# Shaping a nanobody against a BolA family regulator

The nanobody covers a surface of short helices, loops and a strand, where small and hydrophobic side chains lie beside acidic ones. The target is a BolA family transcriptional regulator from Pseudomonadota. All structures are computed, and each change in binding is a model's assessment of the interface rather than a measurement.

Target sequence: MTSTLDLIREKLAVLEPEHISLEDDSAAHAGHAGAREGGHYQLTIVSAAFTGLNRVARHRLVYQTLGELMQTRIHALAIQALSPDEL

Starting nanobody: QVQLVESGGGVVQPGRSLRLSCAASGSISGIKLMGWYRQAPGKQRELVASIFRKIGLTNYADSVKGRFTISRDNSKNTMYLQMNSLKPEDTAVYYCYAIARIRTLTGRKRYNHYWGQGTQVTVSS

Predicted structure:
């Protein structure tokens, strides 16, 4: 069985991240209405794909890369997206 | 080392099209991202469009979305910017840009940035 975390990691692999940290934060939000519809995740990702992009464009790229997972599996996603130059 | 050579700039009337090309040569196997920046007189250099890896994750500045299309021909190691419906506001020097990943002798990963010399695009009525 493929977990939501595994699916997210698989989708984000196309960005060839130098670093990726993905945490399921759903337990901290247990009992909230959103928890019944999907999980809460925290993502830190470092990729050259973000070079030159402002925060909005980086988030858009992540959402675009995750595609339908954003509608089906992910209720809330906190994103820290960095270029390698920002480390 | 990577060398980037732009072509295709020129003077056109509003509403017309131009196609910019950027040929990459040298140690190109490490290139992760290519793109176009532009700088208009009195303005800061801004990202216009970028394309990541051979499979082409693309990004566009909002001001050009729907009018410009970035693409890459991997067999020719050439990136293109198709610029349709050009406006006077698109007047700028356009720079080809690339980031390549290089591994040092210690195995550490580093990124080198490469710039072309620029090509002038002028859109005048």
């Amino acid at each position: 069985m493929t977990s939501t975390l595994d699916l997210i990691r698989e989708k984000l692999a196309v960005l060839e991240p130098e670093h990726i940290s993905l945490e399921d934060d759903s337990a901290a939000h247990a009992g909230h209405a959103g928890a019944r519809e999907g999980g809460h995740y925290q993502l830190t990702i470092v990729s050259a794909a973000f070079t030159g992009l402002n925060r909005v464009a980086r988030h858009r790229l992540v959402y675009q890369t995750l595609g339908e997972l954003m509608q089906t599996r992910i209720h809330a996603l906190a994103i820290q997206a960095l270029s390698p130059d920002e480390l | 080392q990577v060398q980037l050579v732009e072509s295709g700039g020129g003077v056109v009337q509003p509403g017309r099209s131009l196609r910019l090309s950027c040929a990459a040569s040298g140690s190109i196997s490490g290139i992760k991202l290519m793109g176009w920046y532009r700088q208009a007189p009195g303005k800061q250099r801004e990202l216009v469009a970028s394309i990541f890896r051979k499979i082409g994750l693309t990004n566009y500045a909002d001001s050009v979305k729907g009018r410009f299309t970035i693409s890459r021909d991997n067999s020719k190691n050439t990136m293109y910017l198709q610029m349709n419906s050009l406006k006077p506001e698109d007047t700028a020097v356009y720079y080809c840009y690339a980031i390549a990943r290089i591994r040092t002798l210690t195995g550490r990963k580093r990124y080198n940035h490469y710039w072309g010399q620029g090509t002038q695009v002028t859109v005048s009525s």

Numbering is sequential along each chain, not by an antibody scheme. Each design modifies the best so far, called the incumbent.

## L33F + I99L

Binder L33 in CDR1 rests on target A49, and I99 in CDR3 on target T51. What happens when one grows and the other changes its branching?

Predicted binding is far weaker, with no reliable placement on the target. Phenylalanine may crowd A49, but neither substitution is tested alone.

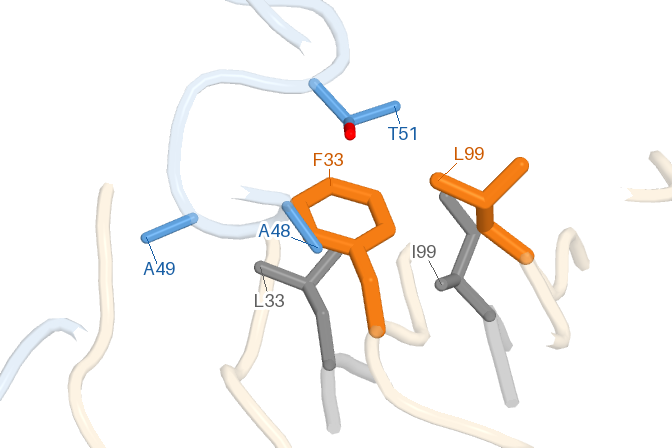
L33F + I99L near target A48, A49 and T51, with old side chains gray, new ones orange and target residues blue. The close-ups each come from a single predicted structure, whose polar contacts are dashed; the text counts only contacts that most of the models share.

## R53I + L57I

In CDR2, R53 forms a salt bridge with target E16, while L57 grazes target V14 and L15. How do two isoleucines compare?

The design is predicted to bind about as tightly, so the incumbent stays. I53 loses contact, but binder K54 takes up a bridge to E16, perhaps compensating. I57 packs against target L61.

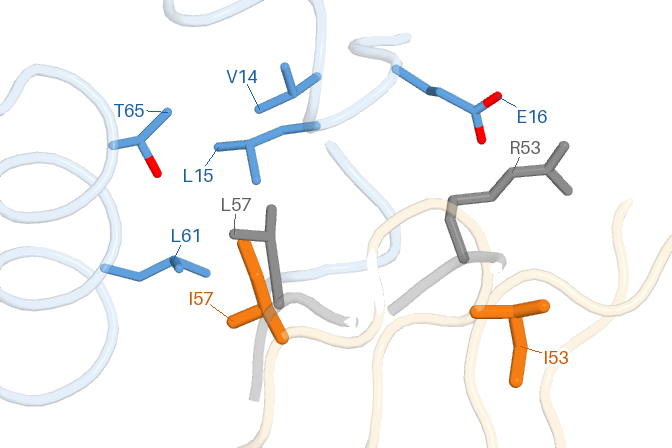
L57I + R53I with target V14, L15, E16, L61 and T65.

## N59L

N59 in CDR2 lies against target L53. What does a hydrophobic side chain of similar size do here?

This single substitution is predicted to bind far more weakly and leaves the docking uncertain. The amide may supply a shape or polarity that leucine lacks, despite the hydrophobic neighbor.

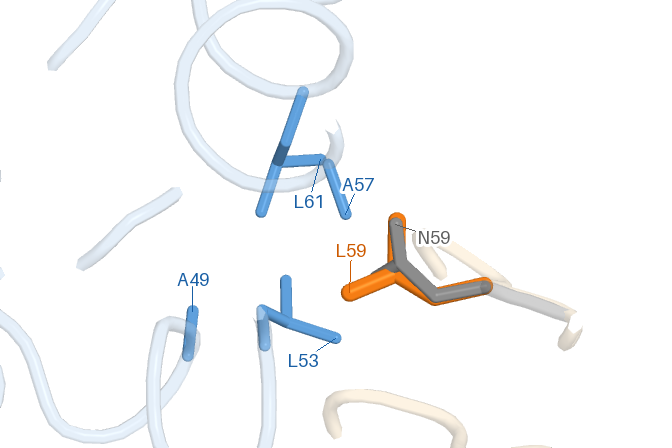
N59L laid onto the incumbent's pose, beside target A49, L53, A57 and L61.

## N59Y + R101Y + Y111H

Binder N59 touches target L53. In CDR3, R101 bridges to target E18, and Y111 hydrogen-bonds to E18 while packing on it, A48 and P84. What follows when all three change?

Predicted binding is essentially unchanged, and the incumbent remains. Y59 reaches target A57 as well as L53, Y101 loses contact, and H111 keeps E18 and P84 but not A48. Gains and losses may cancel. Unlike leucine, tyrosine keeps a polar group at 59.

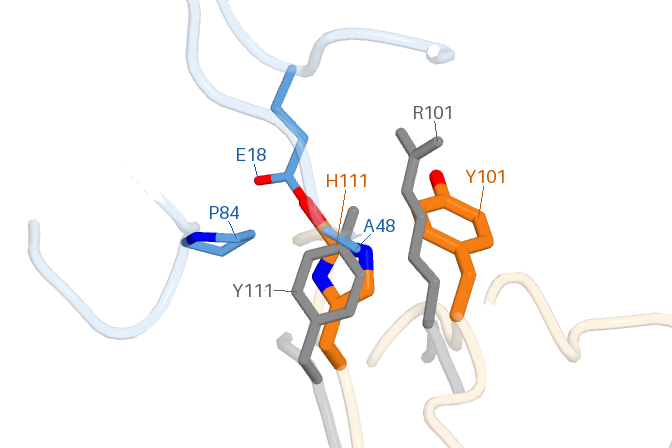
Y111H + R101Y with target E18, A48 and P84.

## F52Y + L57I + I99W

F52 in CDR2 sits against target L15, E16, A48 and A49. Binder L57 skims target V14 and L15, and I99 meets target T51. How does this trio fare?

The design is predicted to bind much more weakly, with no dependable pose. Bulky tryptophan is a plausible cause, but the substitutions cannot be separated.

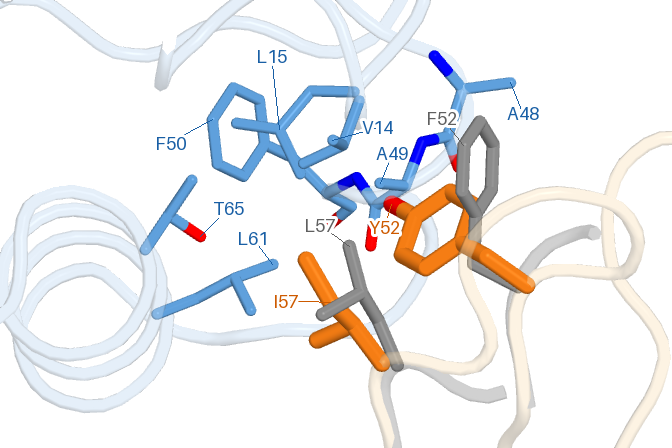
F52Y + L57I laid onto the incumbent's pose, with target V14, L15, A48, A49, F50, L61 and T65.

## L33I + F52L

Binder L33 and F52 share target A49, and F52 also covers target L15, E16 and A48. What if both positions are aliphatic?

Modelled binding falls sharply, and no convincing complex emerges. Leucine may cover too little of the ring's patch, though I33 could also contribute.

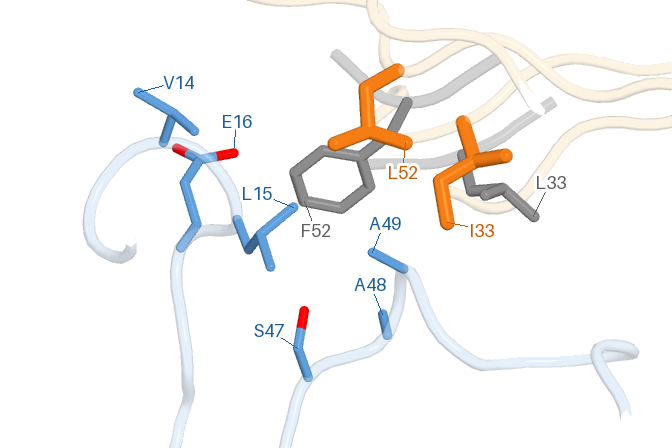
F52L + L33I with target V14, L15, E16, S47, A48 and A49.

## K32W + T58L + K109H

K32 in CDR1 bridges to target E16, T58 in CDR2 has no steady partner, and K109 in CDR3 brushes target E18. What comes of replacing them?

The nanobody is predicted to bind far more weakly and finds no settled position. Removing two positive charges near glutamates may be responsible.

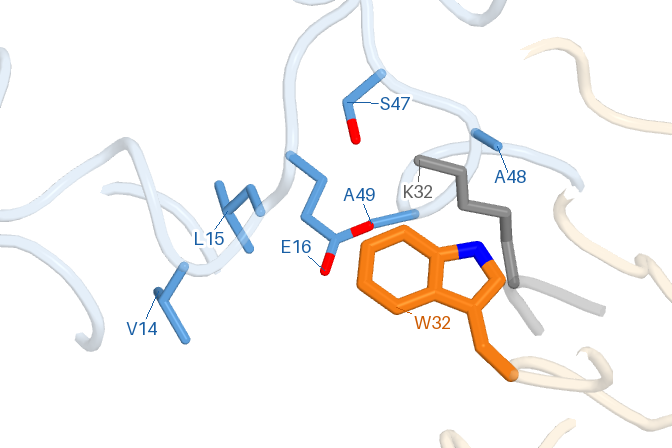
K32W with target V14, L15, E16, S47, A48 and A49.

## L57F + K109P

Binder L57 only grazes target V14 and L15, as K109 does target E18. What do phenylalanine and proline bring?

The pair is predicted to bind more tightly and becomes the incumbent. F57 packs on target L15 and L61, and P109 on E18. Binder K32 gains target A48 and K54 bridges to target E16, while F52 and R53 lose some packing. The ring may fill a hydrophobic gap, and proline may steady CDR3.

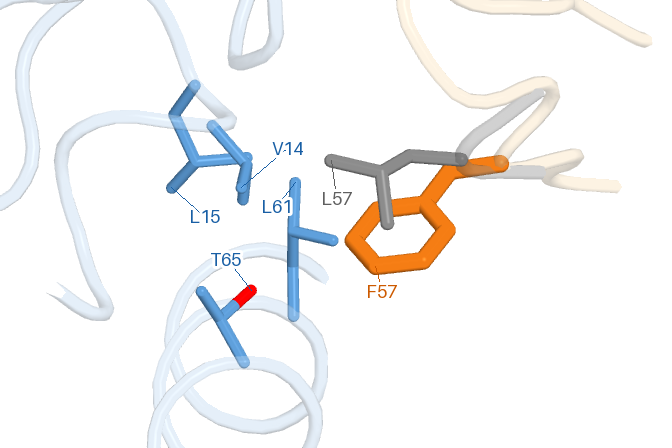
L57F with target V14, L15, L61 and T65.

## N59D + Y97H + I99T

Binder N59 touches target L53, Y97 in CDR3 rests on target T51, and I99 now just brushes target A48 and T51. How does a more polar set behave?

It is predicted to bind far more weakly, without a trustworthy pose. Charge beside L53 or reduced packing around T51 could explain this.

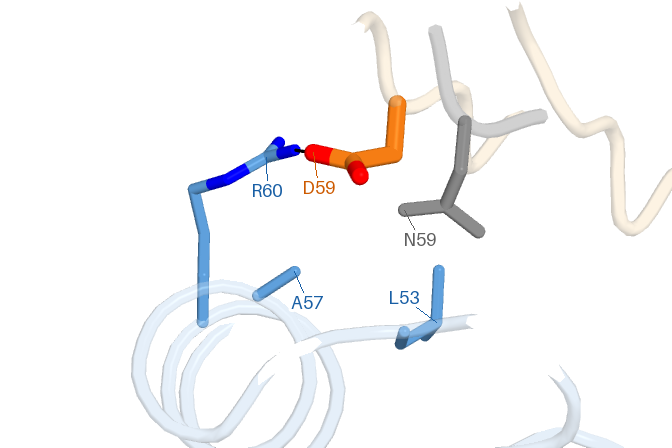
N59D with target L53, A57 and R60.

## Y111E

Binder Y111 hydrogen-bonds to target E18 and lies against it, A48 and P84. What does glutamate do in its place?

Predicted binding weakens. The ring's contacts vanish, E111 sits near the like-charged E18, and binder R101 loses its bridge to E18. Repulsion and lost packing probably both count.

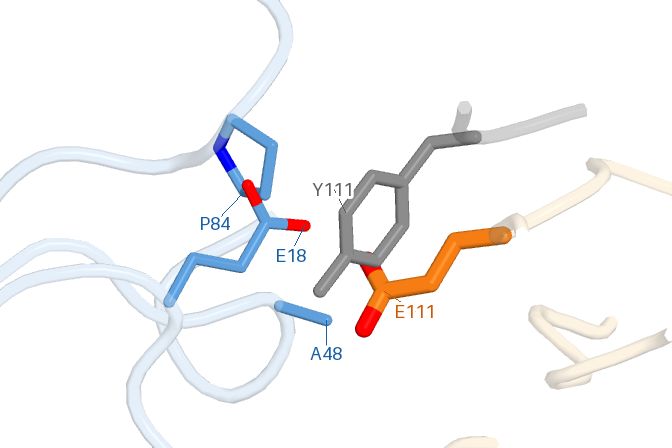
Y111E with target E18, A48 and P84.

## F52Y

Binder F52 now packs on target L15 and A49. What difference does a hydroxyl make?

The design is predicted to bind far more tightly and takes over as incumbent. Y52 keeps that packing and hydrogen-bonds to target E16 and the backbone of L15, which likely anchors the ring. Binder F57 gains target Q64, while K54 loses its salt bridge. The earlier result with F52Y therefore probably reflects its companions or its background.

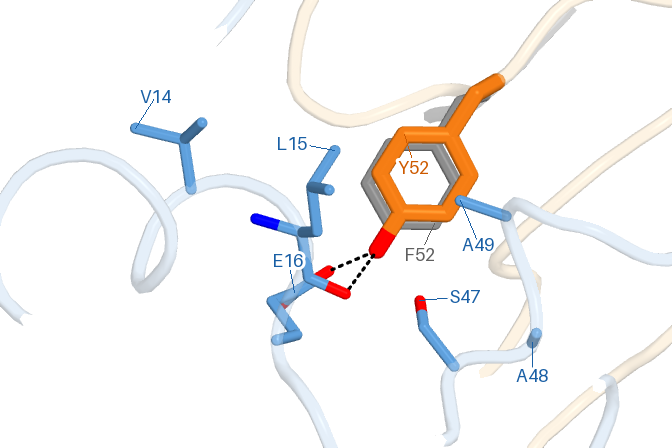
F52Y with target V14, L15, E16, S47, A48 and A49.

## R53L + K54A + I99L

Binder R53 now has no steady partner, K54 leans on target E16, and I99 skims target T51 and D85. What happens with two fewer charges and a leucine at 99?

Tighter binding is predicted, making this the incumbent. Binder L53 stays free, A54 grazes target V14, and L99 packs on target A48 and T51. Y52 trades its E16 bond for the backbone of V14, T58 makes a backbone hydrogen bond with target R60, and R101 moves its bridge from target E18 to E16. Leucine may fit better, though credit belongs to the whole set.

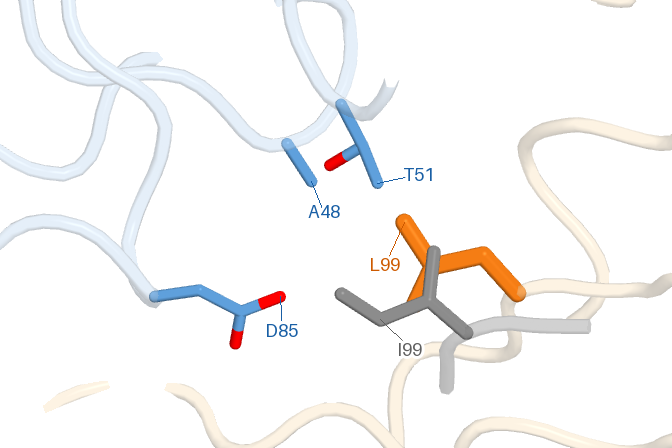
I99L with target A48, T51 and D85.

## L99E + R101K

Binder L99 covers target A48 and T51, and R101 pairs with target E16. How do glutamate and lysine compare?

They are predicted to bind more weakly. K101 preserves the bridge. E99 hydrogen-bonds to T51 but leaves A48 and approaches the acidic target D85, making it the likelier cause.

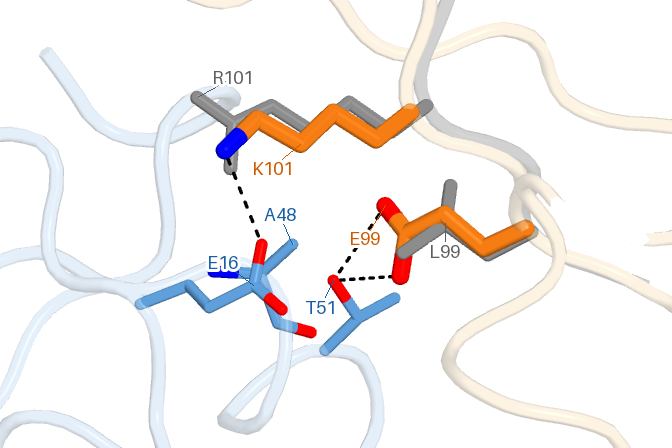
L99E + R101K with target E16, A48 and T51.

## S50W + A54N

In CDR2, S50 lightly touches target L53, and A54 target V14. What do larger side chains do here?

Predicted binding drops steeply. Yet W50 packs on target L53, N54 hydrogen-bonds to the V14 backbone, and Y52 regains target E16. Binder R101 loses its bridge, but the contacts hardly explain so large a fall.

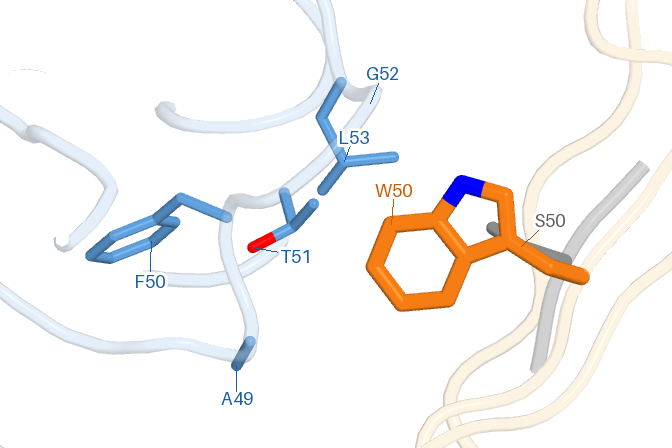
S50W with target A49, F50, T51, G52 and L53.

## Y52S + R108V + Y111F

Binder Y52 bonds to the backbone of target V14 and L15 and packs on L15 and A49. In CDR3, R108 brushes target E18 and L87, and Y111 covers target A48 and P84. What is the combined effect?

The design is predicted to bind much more weakly. S52 merely grazes A49 and V108 loses contact, whereas F111 keeps its packing and adds E18. Losing the anchored ring at 52 is the likeliest reason.

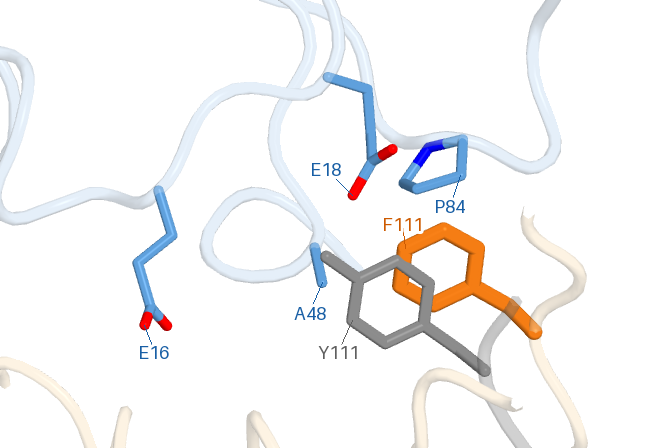
Y111F with target E16, E18, A48 and P84.

## F57L + L99I

Binder F57 spans target R60, L61 and Q64, while L99 meets target A48 and T51. What happens when both revert to their starting residues?

Binding is predicted to be far weaker. L57 reaches only L61, and I99 just skims T51 and target D85. Binder Y52 loses its bond to target V14, T58 its bond to R60, and R101 its bridge. The lost packing may loosen the wider interface.

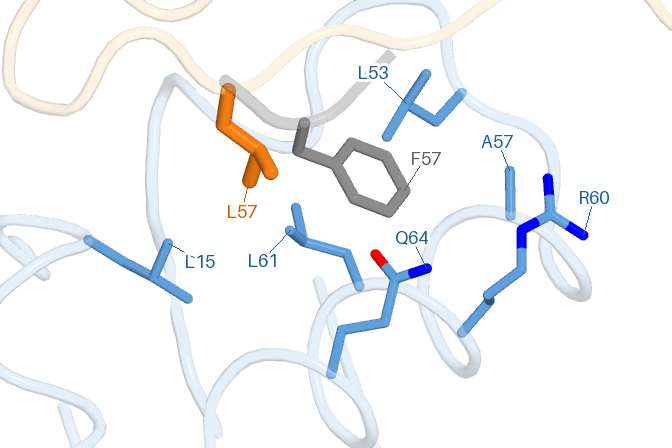
F57L with target L15, L53, A57, R60, L61 and Q64.

## Y52E + Y111L

Binder Y52 holds target V14, L15 and A49, and Y111 rests on target A48 and P84. What follows from glutamate and leucine at these sites?

The pair is predicted to bind far more weakly, and its placement is unresolved. Both rings are gone, and E52 may also repel target E16.

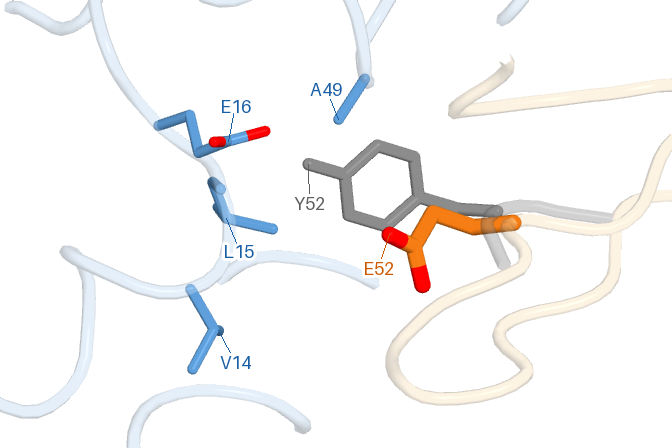
Y52E laid onto the incumbent's pose, near target V14, L15, E16 and A49.

## What this target wants

The best design carries F52Y + R53L + K54A + L57F + I99L + K109P. It is predicted to bind far more tightly than the starting nanobody, with a confidently modelled interface.

Final nanobody: QVQLVESGGGVVQPGRSLRLSCAASGSISGIKLMGWYRQAPGKQRELVASIYLAIGFTNYADSVKGRFTISRDNSKNTMYLQMNSLKPEDTAVYYCYALARIRTLTGRPRYNHYWGQGTQVTVSS

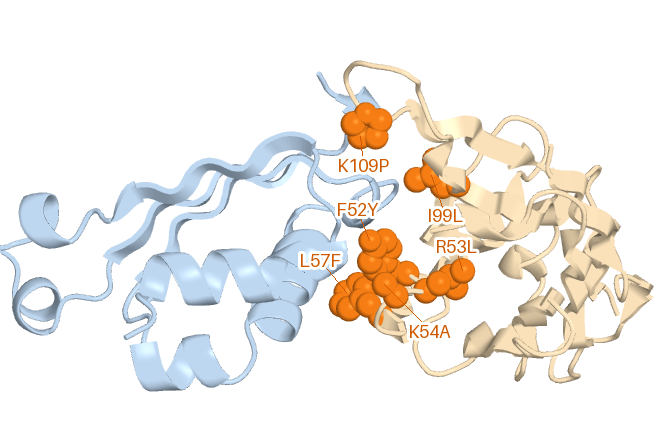
The final complex, with the target pale blue, the binder pale orange and side chains that differ from the start as orange spheres.

The predictions favor tyrosine at binder position 52, the clearest single gain, packing on target L15 and A49 and bonding to the backbone of V14 and L15. They also favor phenylalanine at 57 against target R60, L61 and Q64, and leucine at 99 over target A48 and T51, though both are tested only in combinations.

Around these, the favored binder keeps positive K32 and R101 beside target E16, proline at 109 against target E18, and a ring at 111 against target P84. Position 59 appears to suit an uncharged side chain with a polar group: the final N59 packs on target L53 and hydrogen-bonds to target R60.

The predictions argue against leucine at 59 and glutamate at 111. Less certainly, they discourage glutamate at 99, loss of the ring at 52, and tryptophan at 32, 50 or 99.